# A minibinder against pyruvate synthase subunit PorC

The binder covers a varied stretch of pyruvate synthase subunit PorC: a glycine-rich loop with exposed backbone, a hydrophobic patch, and a rim of lysine and arginine. All structures and outcomes here come from a prediction model rather than measurement, and real binding may differ.

Target sequence: MKEIRIHGRGGQGAVTAADIIAIAAFYDGKYCQSFPFFGTERRGAPVTAFARIDDKPIRVRCQIYEPDYVIVQDPTLLDVIDVAKGLKKEGMVIVNTEKSPEELKLETKARIKTINATKIALECLGVPIVNTSMVGAFSAATKEISLESLKKAIKKRFSEKLAEKNIKAVETAYNIMEAQL

Starting binder, 92 residues: NKKLEEFKELVLDFAEIRMEMKVDDAGPEEKEKKEKEYEIFKENKDEIKKELSKFEKIEDFDDFIKKVLKKNFPEFIVETFKKVIFEMLVNN

The predicted pose of the binder on its target:
Amino acid sequence: MKEIRIHGRGGQGAVTAADIIAIAAFYDGKYCQSFPFFGTERRGAPVTAFARIDDKPIRVRCQIYEPDYVIVQDPTLLDVIDVAKGLKKEGMVIVNTEKSPEELKLETKARIKTINATKIALECLGVPIVNTSMVGAFSAATKEISLESLKKAIKKRFSEKLAEKNIKAVETAYNIMEAQL
Amino acid sequence: NKKLEEFKELVLDFAEIRMEMKVDDAGPEEKEKKEKEYEIFKENKDEIKKELSKFEKIEDFDDFIKKVLKKNFPEFIVETFKKVIFEMLVNN
């Protein structure tokens, strides 16, 4: 079983990103689930979403306390919450930032990856909606979902024209992350 | 022209996506409010699209916000479109 935790702010689409991961895993022939977790609710407050992927049926629905992977959509969260809490030392955290992993000074034994998904979203979509770009980076860095299945998930989720732009963003993020490996 | 019509279509699509993501990301205390806001957006989408189709220049977007959206629609719709339009204009 692989467990993914996604951090964002309200309205940044962390829950949508978890759903897209789950749909892509389903297209890859895996069992999957996605669900939100809401703590103290305020506008702009941190939002957490979860996905699970396994080759076997998934019977648990509780919160993810020890993720294999963490995705951080908004780097301002690094100053507010411990995004690496419970992250396995063999795991990975992927952060939307223009900074290098070393510049983040994030305290974890897990691998730290960065991508400027905001730049990718602005270039491909014209708006800083970063969630699909972050899933593209996740696909490349972890190989837990295929790029092909991710594109299918996007085509199902969005209108034809918007899907086309999001696929370009995802492919761009995938290629940039893959070149860092 | 073709680029202007694409811009108008994307403004609507991104506004709808932002409304949907606000619902999905809303906690239990705000979920009902955000769902009602999204339903109101969907009920007005065709009228907003019709009004948006009337402008012929990118320079007319300030008038669309001030004279159409602010005059006829709830503030949460106005703010959603204002944000999307501003982001798209700054990055083009």

The binder's first helix supplies most contacts. D25 hydrogen-bonds to the backbone of target G11, Q12, G13 and V15, F14 rests on the hydrophobic patch, and E6 and E20 form salt bridges with the rim. The fourth helix adds E87, M88 and N91 along the patch's edge. Residues belong to the binder unless marked as the target's.

## Round 1: E to F at position 6, F to L at position 14

This pair ranks lower than the start, and no reliable pose emerges. E6 ordinarily pairs with target K165, while F14 covers target L125, V127, I129 and L162. Losing either the charge or the broad ring could be responsible.

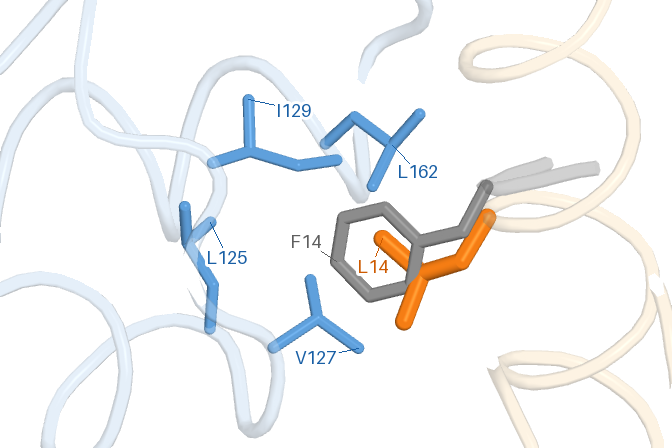
F to L at position 14, old side chain gray and new orange, with target L125, V127, I129 and L162 in blue. Each close-up shows one of several predicted models, with close polar atoms joined by dashes; the text follows the consensus of the predictions, so the two can differ.

## Round 2: L to R at position 10

Predicted binding is weaker, with placement uncertain. L10 lies against target K161 and K165, so arginine probably brings unwelcome positive charge to the rim.

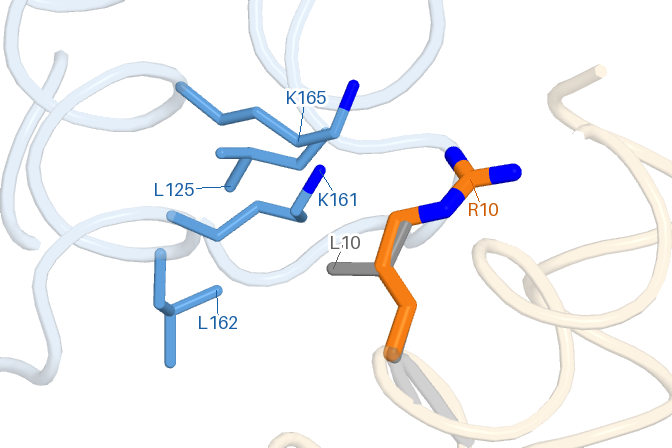
L to R at position 10, overlaid on the earlier pose near target K161 and K165.

## Round 3: V to E at position 84, E to L at position 87

The variant ranks far lower and has no dependable pose. In the start, V84 grazes target V127 and E87 leans on target P128. An acid beside the hydrophobic patch may be costly, but the substitutions cannot be separated.

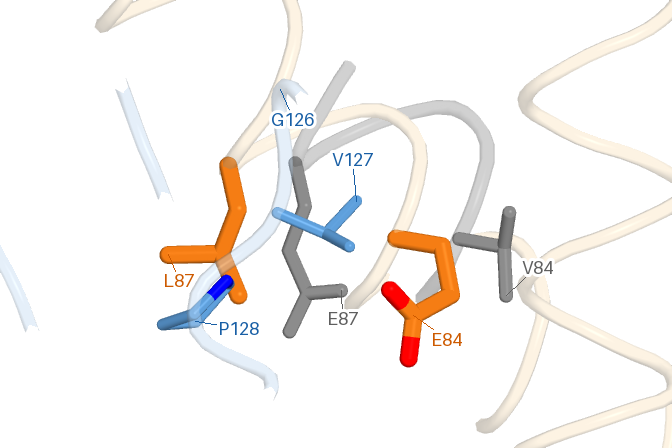
The new E84 and L87 with target G126, V127 and P128.

## Round 4: M to R at position 21, D to K at position 24

A much weaker binder is expected, with no convincing placement. M21 fits against target G13 and I129, and D24 touches target V15 and hydrogen-bonds to target T16. Long, positive side chains plausibly fit badly so close to the glycine-rich loop.

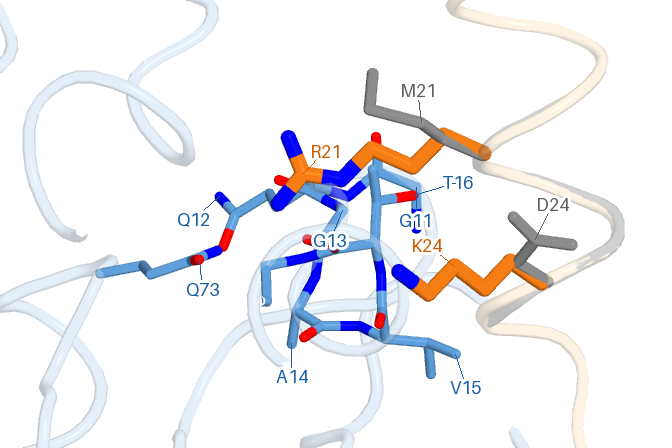
The new R21 and K24, overlaid on the earlier pose near target G13, V15 and T16.

## Round 5: F to Y at position 14

The ranking hardly moves, so the start remains the running best. Tyrosine hydrogen-bonds to the backbone of target L125 and keeps most of the ring's packing, but loses target I129. Gain and loss may cancel.

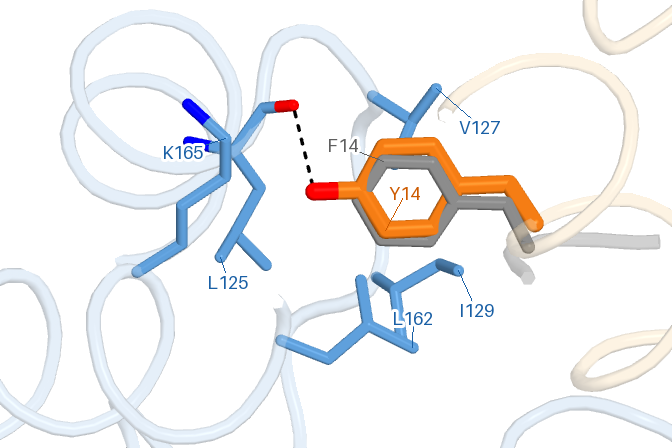
F to Y at position 14 among target L125, V127, I129 and L162.

## Round 6: D to L at position 13, V to T at position 84

Predicted binding is stronger, making this the running best. D13 touches target L162, whereas L13 also reaches target K161, which gains a salt bridge from E6. T84 only brushes target V127, as valine does, and D24 loses its hydrogen bond to target T16. The contacts suggest a benefit from leucine's packing, though neither substitution is isolated.

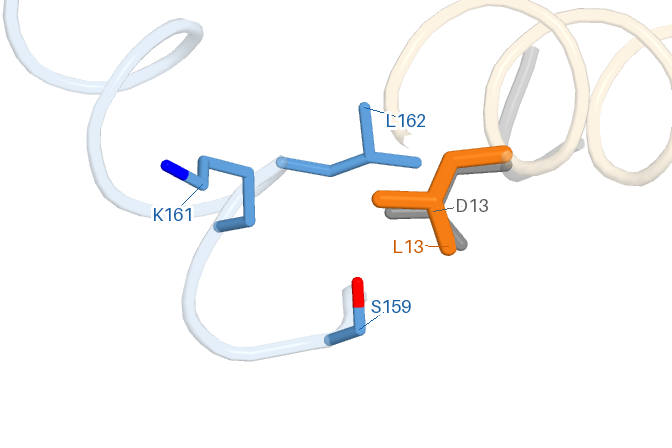
D to L at position 13 beside target S159, K161 and L162.

## Round 7: E to N at position 6, M to I at position 21

This design is predicted to bind far worse and cannot be placed reliably. Asparagine lacks the charge that pairs E6 with target K161 and K165. Branched isoleucine may also fit poorly where flexible methionine meets target G13 and I129.

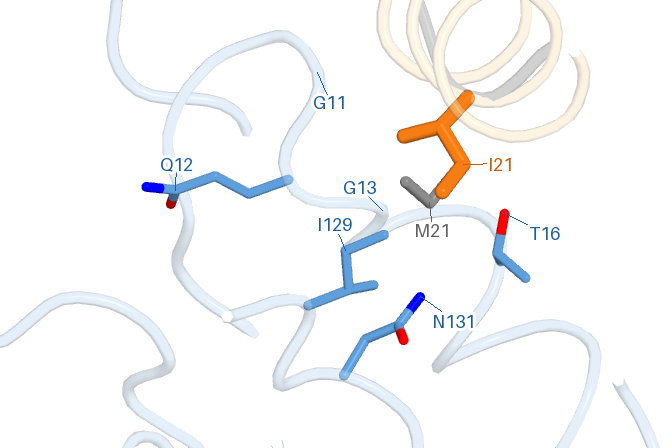
M to I at position 21, overlaid on the earlier pose near target G13 and I129.

## Round 8: I to L at position 17, D to L at position 24

The pair ranks far lower, without a trustworthy pose. In the running best, I17 sits against target F158 and L162, while D24 touches target V15 and pairs with target R157. Those contacts do not reveal which change does the damage.

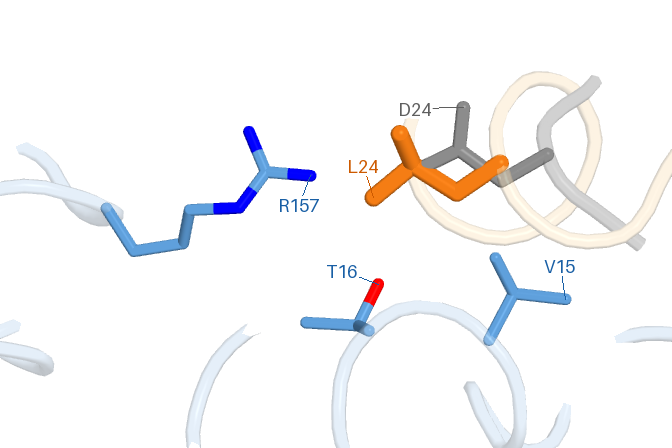
D to L at position 24 with target V15, T16 and R157.

## Round 9: F to Y at position 14, I to Q at position 17

This variant is expected to be a stronger binder, and both substitutions carry forward. Y14 again hydrogen-bonds to the backbone of target L125. Q17 keeps target L162 but loses target F158, and E6 adds packing against target K161. Tyrosine alone made little difference earlier, which points to glutamine or the combination, although the contacts offer no clear reason.

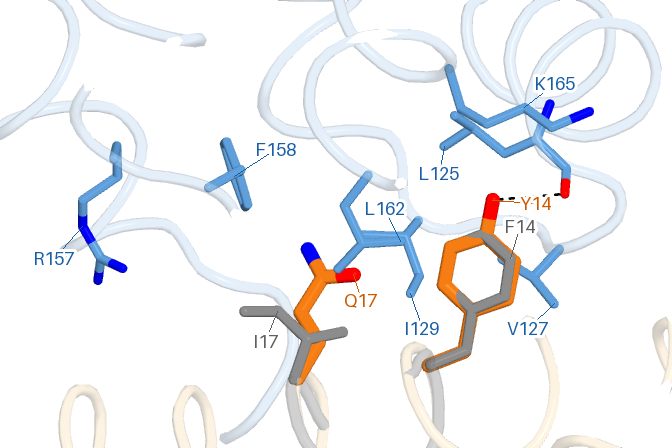
The new Y14 and Q17 with target L125, V127, F158 and L162.

## Round 10: L to Q at position 13, E to Y at position 29

Predicted binding weakens. Q13 gains a hydrogen bond to target S159, and Y29 makes fuller contact with target E41. However, positions 13 and 6 both let go of target K161, a loss that new packing from E9 may not repay.

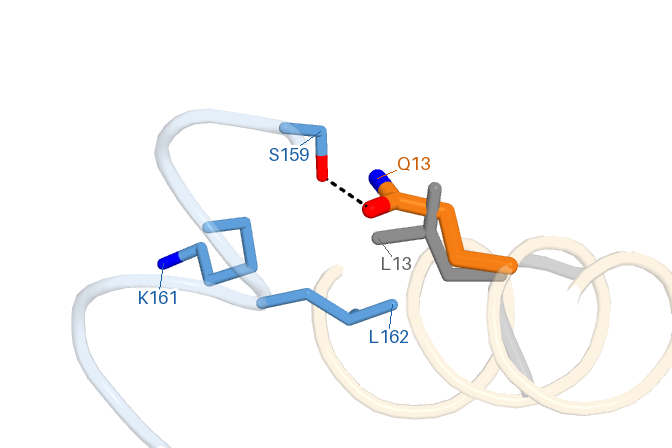
L to Q at position 13 beside target S159, K161 and L162.

## Round 11: E to W at position 6, E to Y at position 87

The result ranks far lower, its pose unresolved. Tryptophan cannot reproduce the salt bridges from E6 to target K161 and K165, and tyrosine adds bulk where E87 meets target P128. Either could hurt.

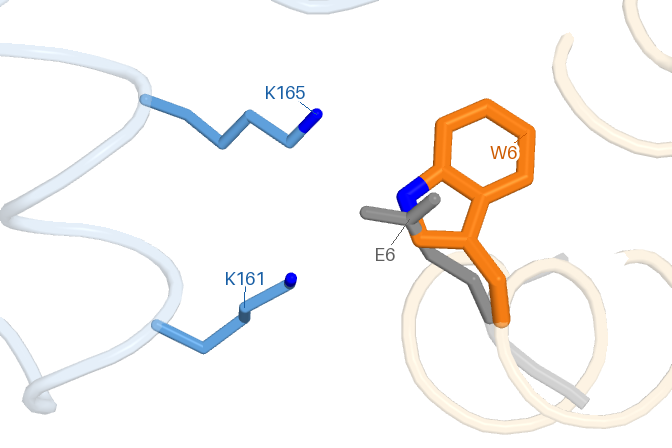
E to W at position 6, overlaid on the earlier pose near target K161 and K165.

## Round 12: F to L at position 76

This substitution ranks higher and joins the running best. Neither side chain at this fourth-helix site makes lasting target contact, so the effect is presumably indirect, perhaps through helix packing. E9 gains a salt bridge to target K161 and Q17 reaches target F158, while E6 loses its bridge to target K165.

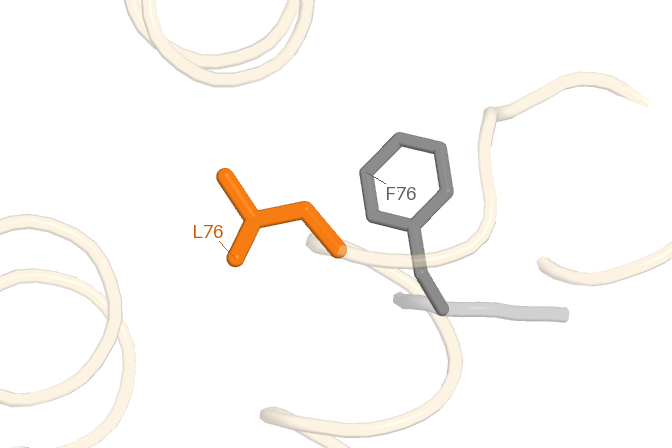
F to L at position 76, with no target residue close enough to draw.

## Round 13: K to E at position 22, D to L at position 24

The design is predicted to bind better, and both substitutions stay. E22 touches target G11, as lysine does. L24 keeps target V15 but gives up the salt bridge to target R157. Leucine may suit that valine, and glutamate the generally positive site. L24 also appears in round 8, so that loss probably reflects L17 or the different surrounding sequence.

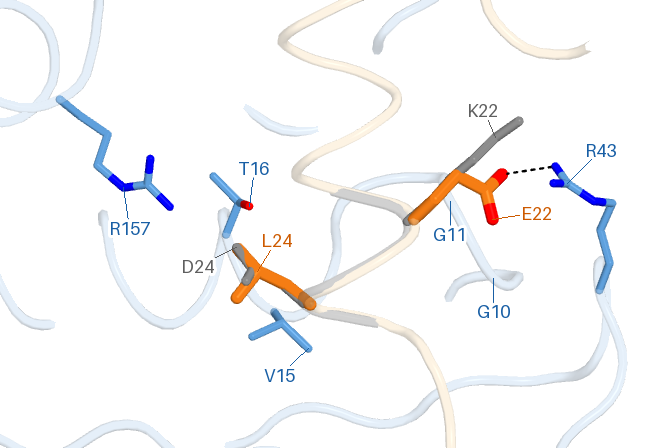
The new E22 and L24 with target G11, V15 and R157.

## Round 14: A to W at position 26, E to Q at position 29

These loop substitutions give weaker predicted binding. A26 skims target F38, whereas W26 spreads over target E41, R42 and R43. Position 29 stays in marginal contact with target E41. The contacts do not explain the decline.

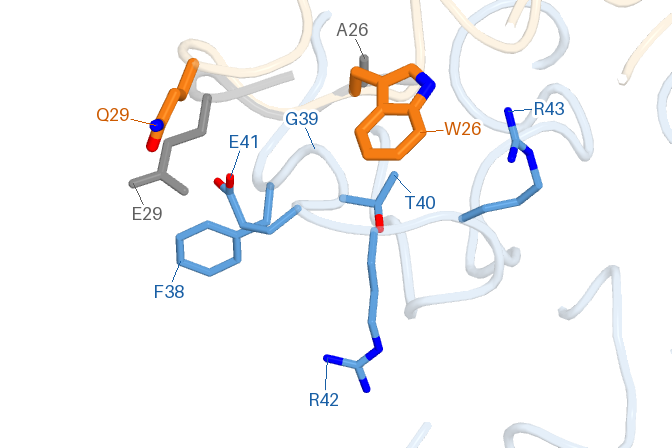
The new W26 and Q29 near target F38, E41, R42 and R43.

## Round 15: K to E at position 3, K to S at position 50

Predicted binding is essentially unchanged, and neither substitution is kept. These sites, in the first and second helices, make no consistent target contact before or after.

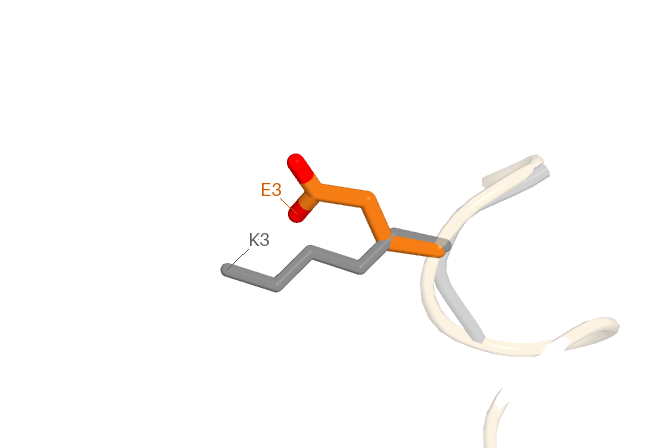
K to E at position 3, with no target residue in drawing range.

## Round 16: D to I at position 25, E to F at position 29

A far weaker binder is expected, with no credible pose. E29 only grazes target E41, whereas D25 nestles into the glycine-rich loop. Isoleucine's side chain cannot accept hydrogen bonds from that backbone, making it the likelier cause, though it is not tested alone.

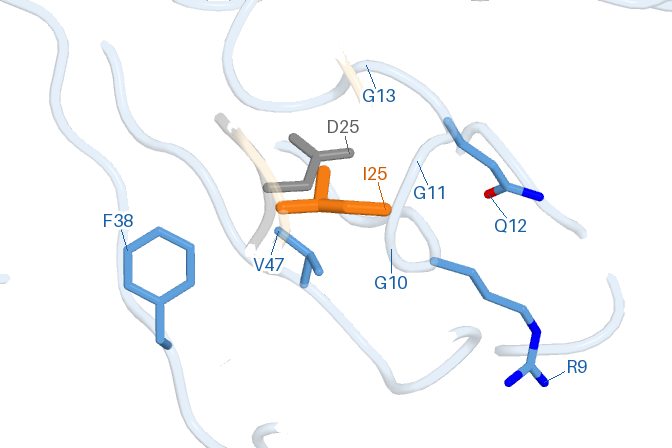
D to I at position 25, overlaid on the earlier pose near target G10, G11, Q12, G13 and V47.

## Round 17: L to F at position 13, E to M at position 87

The variant ranks far lower and docks differently. F13 has no stable contact where L13 holds target K161 and L162, and position 87 moves from target P128 to target A22 and Q33. Either substitution might disfavor the original arrangement.

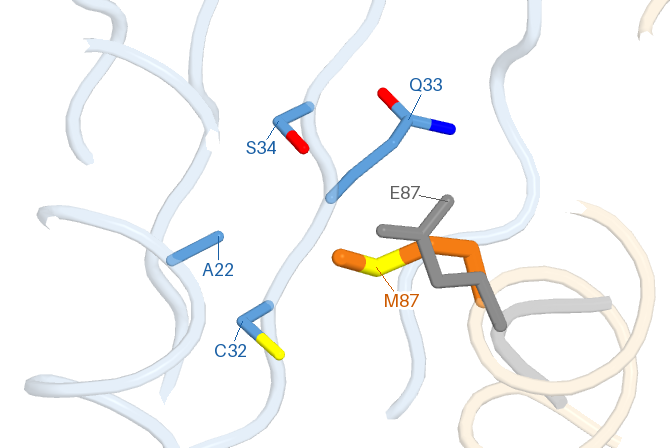
E to M at position 87 near target A22 and Q33, with the old binder overlaid on the new pose.

## Round 18: F to Y at position 55

This ranks about level with the running best and is not retained. Neither ring at this loop position engages the target steadily, so the added hydroxyl presumably matters little.

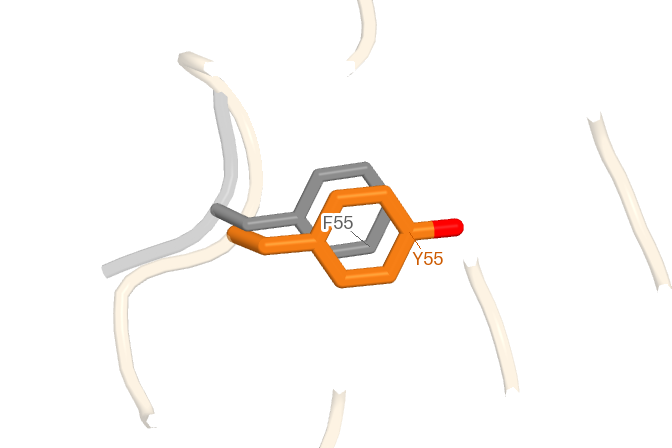
F to Y at position 55, with no target residue near enough to show.

## The final design and what the target wants

The best design overall comes from round 13 and ranks far higher than the start. It carries L13, Y14, Q17, E22, L24, L76 and T84.

Final sequence: NKKLEEFKELVLLYAEQRMEMEVLDAGPEEKEKKEKEYEIFKENKDEIKKELSKFEKIEDFDDFIKKVLKKNFPELIVETFKKTIFEMLVNN

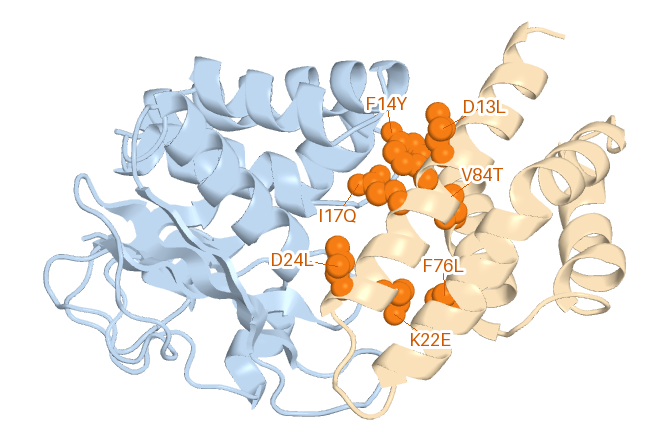
The final complex, target pale blue and binder pale orange, with side chains that differ from the start as orange spheres.

The predictions favor a helix that offers an aspartate, D25, to the backbone of the target's glycine-rich loop, with flexible M21 against target G13 and I129 and leucine at 24 against target V15. Over target L125, V127 and L162 they favor an aromatic ring at 14, with glutamine nearby at 17. The basic rim appears to suit leucines at 10 and 13, flanked by acids: E6 and E9 for target K161, and E20 for target R157. E87, M88 and N91 cover target P128, V127 and L122, and leucine is preferred at 76, outside the interface.

The predictions argue against arginine at 10 and, on evidence from paired substitutions only, against replacing E6, M21, D25 or E87. Extra bulk in the loop at 26 or 29 appears only in lower-ranking designs, even where it adds contact with the target.